# Side-chain changes in a minibinder for a bacterial carrier domain

The starting design was a helical minibinder of 92 residues, modelled against a carrier domain-containing protein from the PVC group. All structures and outcomes described here are computational predictions that have not been tested at the bench.

Target sequence: MKDNKDIVKKITDYIATNYSDRVDMTRLPMQGGLISYLGIDSMHSLEILIDMESIFGIEITDELLSIKLVDNVEYLTETISRILCKTG

Starting binder: PSPAERETVSRVRKLAALAEGAADEDGPKAIEFFDSMLGAFDVAVREGFSLDARARRVLRALIEKAKTIPGFAPDRLRDGRRRVLRFIDRNQ

Here is the predicted structure of the unmutated complex.
Amino acid sequence: MKDNKDIVKKITDYIATNYSDRVDMTRLPMQGGLISYLGIDSMHSLEILIDMESIFGIEITDELLSIKLVDNVEYLTETISRILCKTG
Amino acid sequence: PSPAERETVSRVRKLAALAEGAADEDGPKAIEFFDSMLGAFDVAVREGFSLDARARRVLRALIEKAKTIPGFAPDRLRDGRRRVLRFIDRNQ
């Protein structure tokens, strides 16, 4: 199991780069509520997941795609970690 | 297949998976994803793109789940479901 802090940092850096104009990064919800906090719609949610695949060099299989992945940074981190360990 | 065809098919599939995943927990989001999926699906139909077996499987799973999506307008759901099933069955 690799260091989830590296994964979390890449995710939060992505959010800071692409959404910092919308949010206070010191108050970013990490355990649910990210979608409401960022004010993003379904298409932005999809683009975030596509960007995560690109950033981490992974495929998030169809069975794993869920709104919870976009909404919950901890859950997304654990999911990415799991994918990286199993493919890698 | 062109990059545009691959992207469109991938969008249909991923939006369908997101809609199915939200169906029991976030009806409004499931509806948003379903509607977005239909938009990408309609592009694929207009452009003559082919949905691969993976995309068709995910769409069938969504259509089976869709009757349980809370708050979805019945006529809109039935129309979207009918269009998708007709397309999938004819491309077998």

The binder's first helix lay across a hydrophobic patch, with L15 on target M43 and L46, A17 on target L65, and L18 on target L49, L65 and S66. Binder K14 rested against target L46 and L65 and formed a salt bridge with target E53, while binder R13 paired with target D62.

From the second helix, K29 touched target I67, F33 met target S42 and S45, and S36 hydrogen-bonded to target S42 beside M43. From the third, R54 formed salt bridges with target E59 and D62, and V58 lay against that same aspartate.

Each variant was built on the current lead, initially this design, and compared with it. Changes always refer to binder residues.

## L15Y, L18H, K29N and E32P

On this prediction, these changes would make binding much weaker. No reliable pose emerged. L15 and L18 had covered target M43, L46, L49 and L65, a greasy surface that may suit leucine better than more polar rings. Proline could also have disrupted the second helix, so the cause remained open.

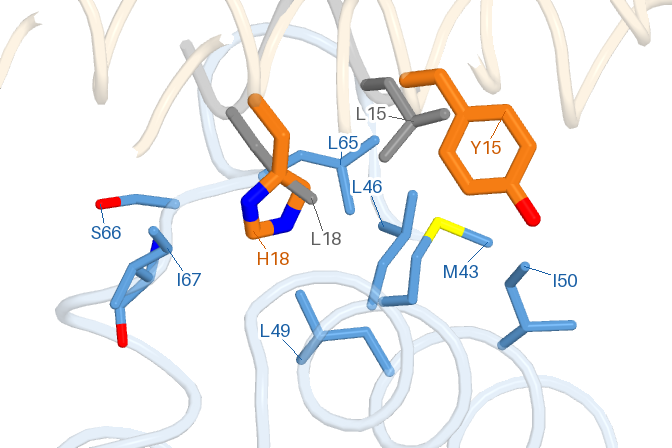
Binder L18H and L15Y near target M43, L46, L49 and L65, with old side chains in gray, new ones in orange and target residues in blue. Here and below, any dashes link polar atoms that lie close in one sampled model; the discussion ignores those that don't recur across predictions.

## G21A

The G21A variant was predicted to bind the target better, and it became the current lead. Glycine in the first helix had made no steady contact, and alanine only grazed target L65 and S66. Nearby, binder A22 and D26 settled onto target I67. Binder E32 closed on target S42, while F33 lost target S45. Alanine favors helices more than glycine does, so it may have helped by steadying its neighbors.

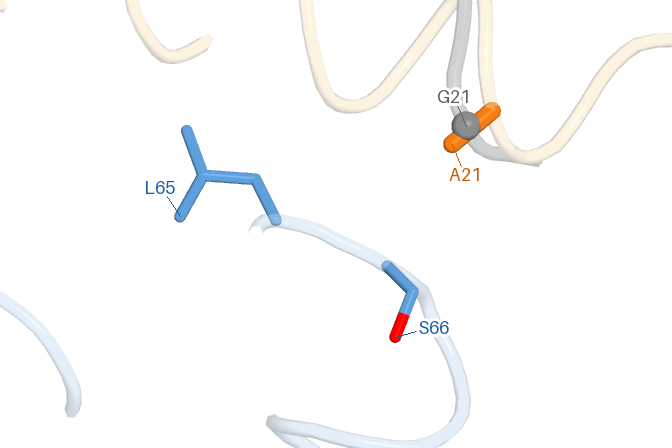
Binder G21A beside target L65 and S66.

## E25Q, F33Q, S36I and R54F

The affinity prediction for this set was a steep decline from the current lead. The model could not place the binder with confidence. R54F removed the positive charge that had paired with target E59 and D62. F33Q and S36I took away an aromatic ring and a hydrogen-bonding hydroxyl at target S42. Any of these losses could have mattered.

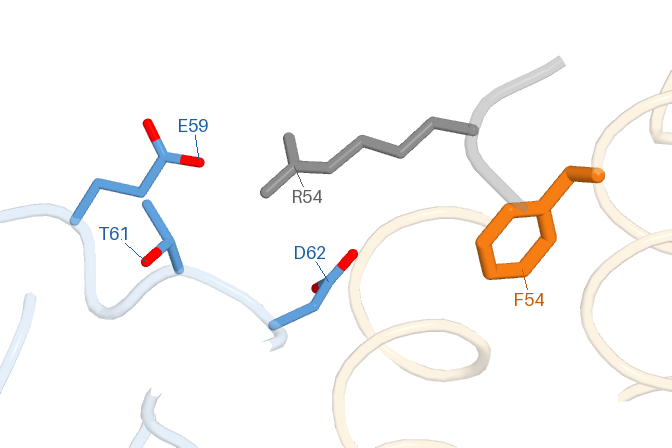
Binder R54F, overlaid on the lead's pose, near target E59, T61 and D62.

## R11K

Judged against the current lead, R11K conferred essentially no change in predicted binding, and it was not kept. Arginine in the first helix had leaned on target L46 and formed a salt bridge with target E47. The shorter lysine kept only the L46 contact, and binder E32 and S36 lost hydrogen bonds to target S42. These particular polar links therefore seemed dispensable.

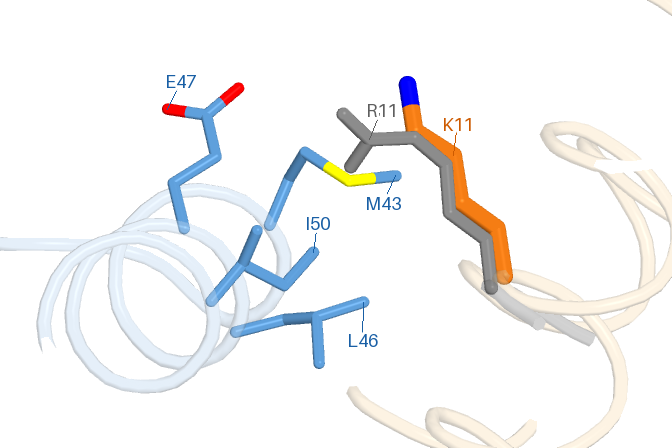
Binder R11K near target L46, E47 and I50.

## K14A, A17E, E25Q and K29V

Placed in the current lead, these changes shifted modelled binding sharply for the worse. No dependable pose remained. K14 had offered both a hydrocarbon stem for target L46 and L65 and a charged tip for target E53, and alanine could replace neither. A17E also put an acid where a methyl group had met target L65, plausibly adding to the cost.

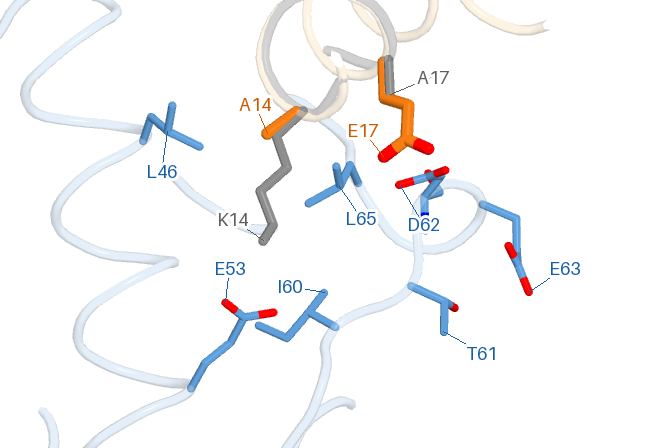
Binder K14A and A17E, overlaid on the lead's pose, near target L46, E53, D62 and L65.

## R11E, L15F and R54E

This combination rendered the binder far less potent in the prediction. Its position on the target became uncertain. R11 had paired with target E47, and R54 with target E59 and D62, so both reversals would set acid against acid. Phenylalanine may also have been too bulky for the space L15 filled against target M43 and L46.

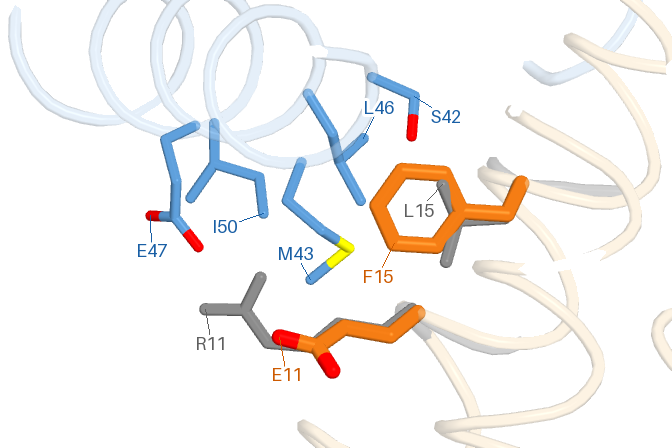
Binder R11E and L15F, overlaid on the lead's pose, near target M43, L46 and E47.

## K14Y, L15M, E32F and R54L

On this prediction, the four changes would weaken binding greatly. They yielded no convincing complex. Tyrosine and leucine could not reproduce the salt bridges of K14 and R54, and phenylalanine lacked the side-chain oxygens with which E32 had bonded to the backbone of target S42. Nonpolar bulk seemed a poor substitute for these polar groups, though no change was isolated.

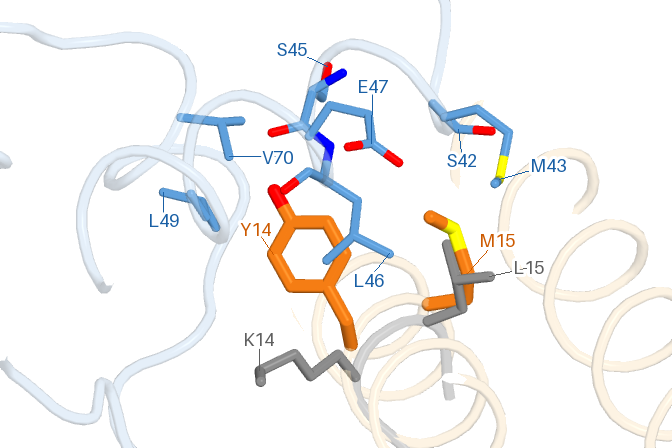
Binder K14Y and L15M, overlaid on the lead's pose, near target M43, L46 and L49.

## S10A, F41N and R56A

This variant was predicted to bind better, and all three changes entered the current lead. The positions, one in each of the first three helices, made no steady target contact before or after. Binder E32 actually lost its hold on target S42, and binder S36 slipped off target M43. The contacts did not explain the gain, although the new alanines might have favored the helical fold.

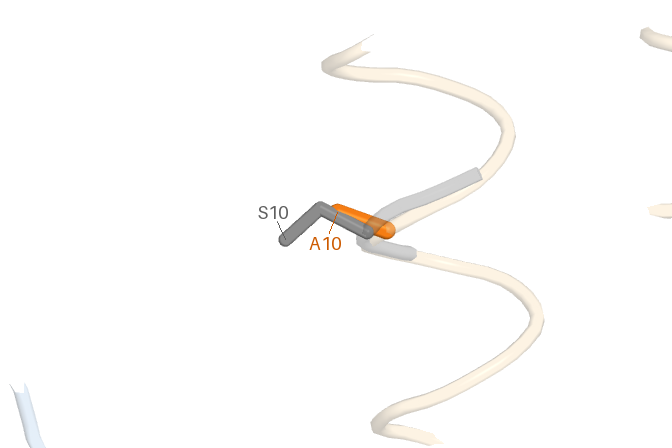
Binder S10A, with no target residue close enough to draw.

## R11E, L18I, E32G and F33L

Predicted affinity fell far below that of the current lead. The model found no trustworthy arrangement. R11 had lain along target L46 and I50 and paired with E47, which a glutamate would be expected to repel. L18I altered the shape presented to target L65 and S66, F33L removed the ring at target S42, and E32G may have loosened the second helix.

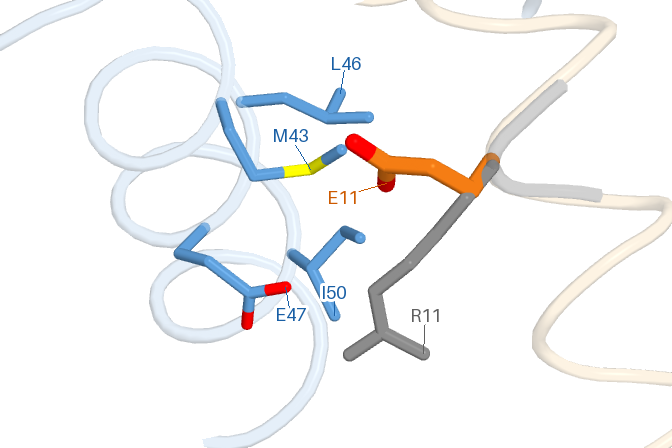
Binder R11E, overlaid on the lead's pose, near target L46, E47 and I50.

## E20I, A40V, R46A and D89E

Judged against the current lead, this set conferred improved predicted binding, and it was carried forward. A40 in the second helix had made no steady contact, but the larger valine reached target M43, and binder S36 regained its contact there too. Covering that hydrophobic methionine was a plausible source of the gain. The other three positions stayed clear of the target, though indirect help from them could not be excluded.

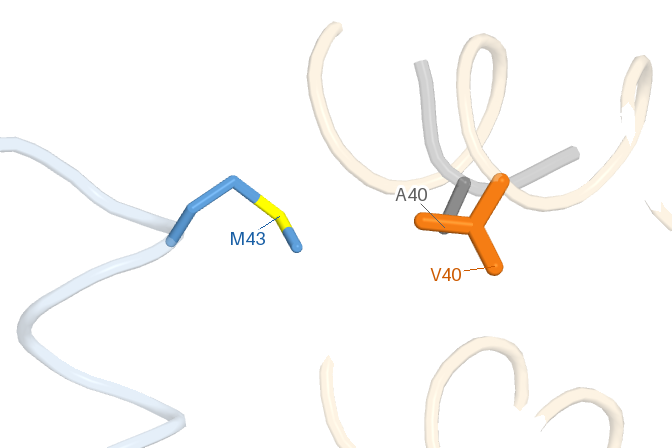
Binder A40V beside target M43.

## F49Y, S50T and R86G

These changes shifted modelled binding unfavorably, and they were dropped. Binder positions 49 and 50 sat in a loop and position 86 in the fourth helix, all without steady target contact in either form. The interface offered no explanation. A glycine within a helix may have destabilized the binder itself.

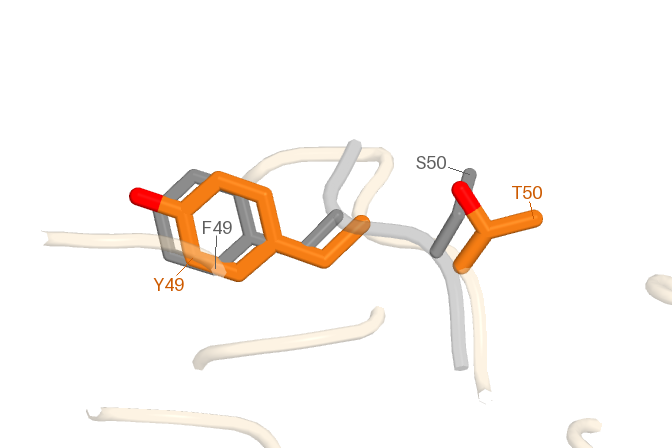
Binder F49Y and S50T, with no target residue close enough to draw.

## L15K, A22R, E32D and F33Y

This set rendered the binder much less potent, according to the model. No pose was well supported. L15K brought charge to hydrophobic target M43 and L46, and A22R put a long, charged side chain where alanine had met target I67. E32D shortened a side chain bonded to target S42, while F33Y added a hydroxyl to the ring lying on target S42, S45 and I67. Burying charge was one likely penalty.

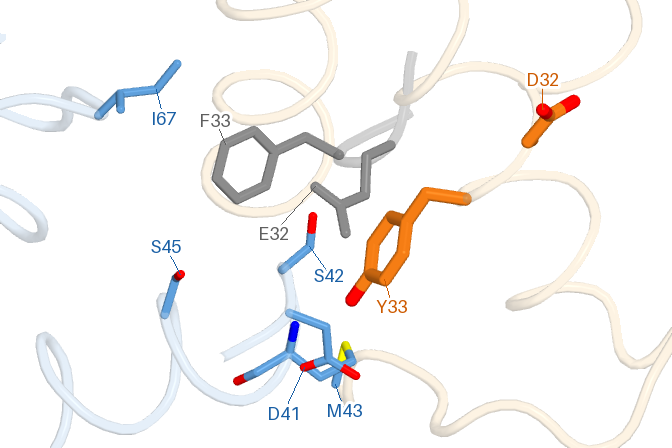
Binder F33Y and E32D, overlaid on the lead's pose, near target S42, S45 and I67.

## A19S, S50T, I88L and N91S

On this prediction, these changes would strengthen binding, and the variant became the current lead. None of the old or new side chains touched the target steadily, so any benefit was presumably indirect. S50T had now appeared in both a weaker and a stronger prediction, which showed how little a grouped result could say about one member.

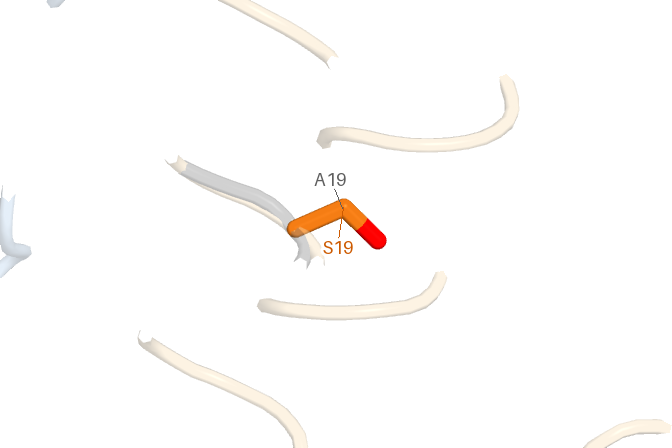
Binder A19S, with no target residue close enough to draw.

## F72L

The F72L variant was expected to bind about equally well, and the current lead stayed as it was. Neither phenylalanine nor leucine at this loop position made steady target contact. Exchanging one hydrophobic side chain for another away from the interface appeared to be tolerated.

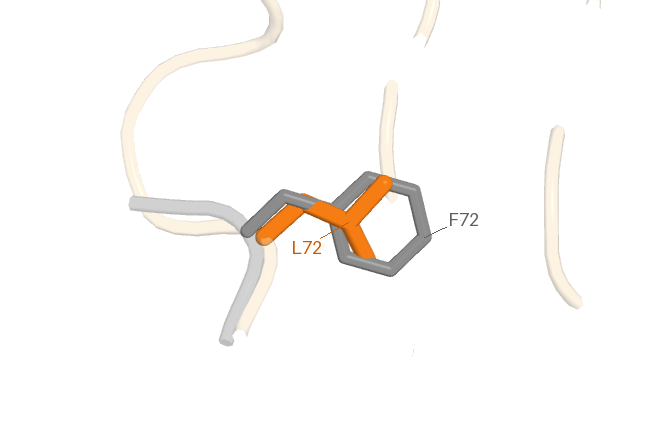
Binder F72L, with no target residue close enough to draw.

## S36D, R54E and S91D

The affinity prediction showed a large decline from the current lead. D36 kept serine's hydrogen bond to target S42 and added one to the backbone of target M43, although binder V40 lost contact with that methionine. Position 91 remained off the interface. E54 gave up arginine's salt bridges with target E59 and D62 and sat close to the like-charged D62. That repulsion was the most direct explanation, and the added hydrogen bond did not rescue the variant.

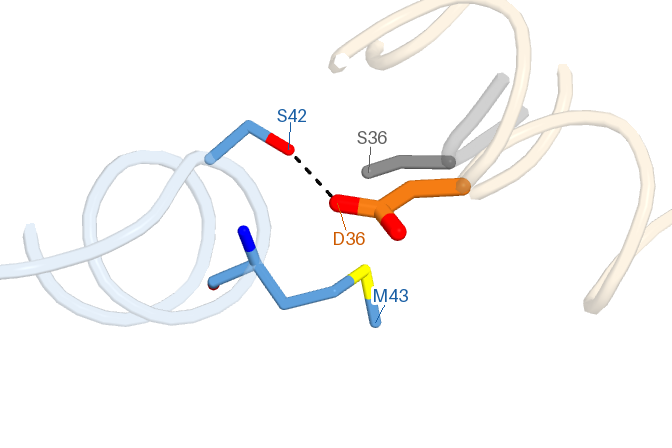
Binder S36D beside target S42 and M43.

## L15A, L18I, K29E and V58A

Judged against the current lead, these changes greatly diminished predicted binding. The complex had no reliable geometry. Alanine would leave much of L15's footprint on target M43 and L46 uncovered, and isoleucine branches closer to the backbone than the leucine that had fitted target L65 and S66. K29E reversed the charge beside target I67, whereas V58 had only brushed target D62. Poorer hydrophobic fit may have contributed.

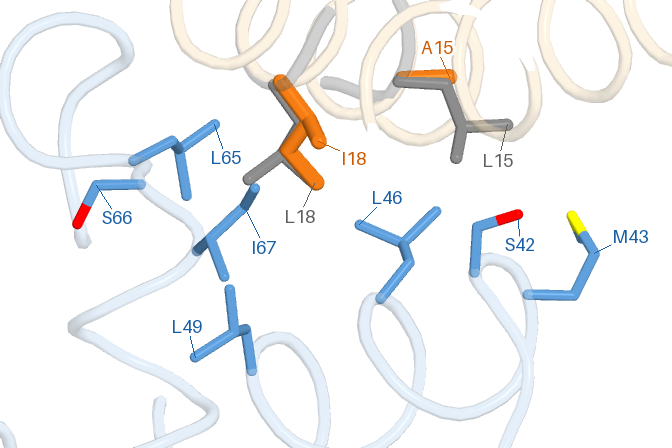
Binder L18I and L15A, overlaid on the lead's pose, near target M43, L46 and L65.

## K14E, L18D, K29R and F33H

In the current lead, this set shifted modelled binding strongly downward. The binder could not be positioned with any certainty. K14E replaced the partner of target E53 with a like charge, and L18D put a carboxylate where leucine had met target L65. Both looked costly, which obscured any effect of K29R and F33H around target I67.

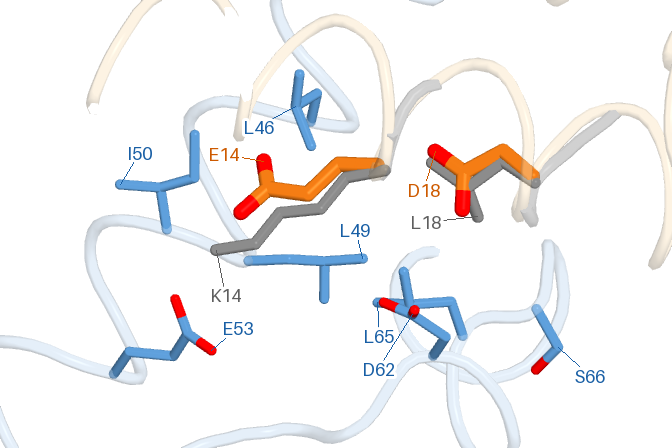
Binder K14E and L18D, overlaid on the lead's pose, near target L46, E53 and L65.

## K14R, D26N, E32D and F33L

These changes rendered the binder far less potent in the model. Although each was chemically mild, no credible pose resulted. K14R kept the charge but enlarged the group near target L46, E53 and L65. D26N neutralized a residue on target I67, E32D shortened one on target S42, and F33L removed the ring spanning both. The result suggested that shape mattered alongside charge.

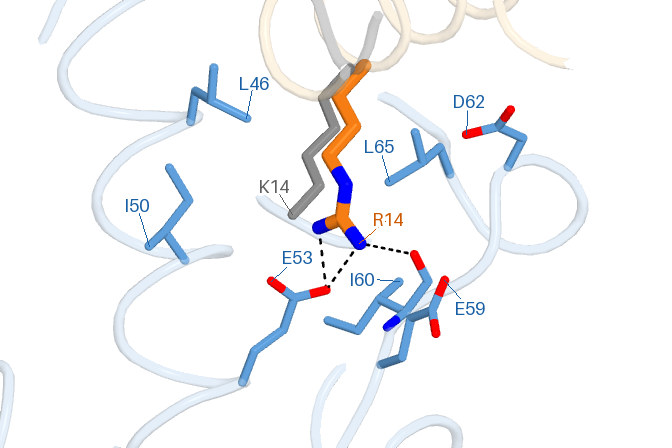
Binder K14R near target L46, E53 and L65.

## L18Q, E32S and S36A

On this prediction, the three changes would make binding much weaker. The pose was again unresolved. Glutamine brought a polar amide to leucine's place against target L65 and S66, while the other two changes cut back the side chains meeting target S42. Because R11K had lost hydrogen bonds at that serine without a predicted penalty, L18Q was a reasonable suspect, though an unproven one.

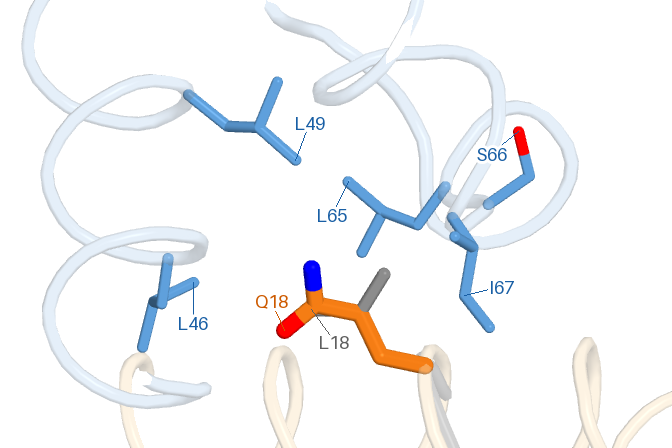
Binder L18Q, overlaid on the lead's pose, near target L46, L65 and S66.

## What the predictions favor for this target

The best design carried S10A, A19S, E20I, G21A, A40V, F41N, R46A, S50T, R56A, I88L, D89E and N91S. It was predicted to bind far better than the start, with a confidently modelled interface.

Final binder: PSPAERETVARVRKLAALSIAAADEDGPKAIEFFDSMLGVNDVAVAEGFTLDARAARVLRALIEKAKTIPGFAPDRLRDGRRRVLRFLERSQ

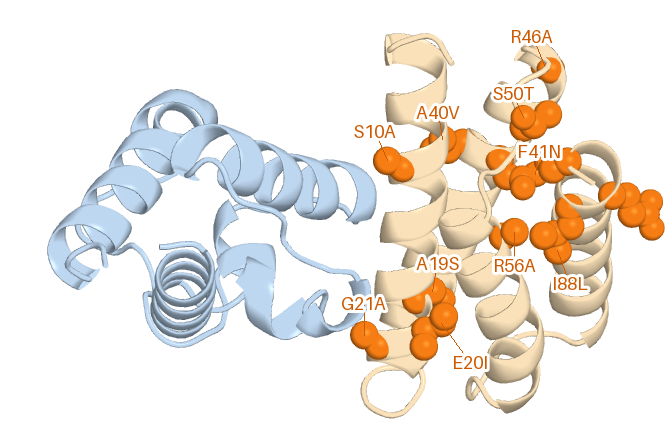
The final complex, with the target in pale blue, the binder in pale orange and side chains that differ from the start as orange spheres.

The predictions favor a close hydrophobic fit bordered by positive charge. Binder L15 and L18 covered target M43, L46 and L65, and V40 extended the cover on M43. Binder F33 spanned target S42, S45 and I67, with A22, D26 and K29 also meeting I67, and E32 and S36 meeting S42. At the acidic border, binder R11 paired with target E47, R13 with D62, K14 with E53, and R54 with E59 and D62. Lysine was an acceptable substitute at binder position 11.

The models favor keeping those contacts, with alanine over glycine at binder position 21, and refining the positions around them. They disfavor acids at binder positions 11, 14 and 54, polar or reshaped replacements for the two leucines, and replacement of F33. Those cautions all came from grouped changes, so they are firmer for the pattern than for any single residue.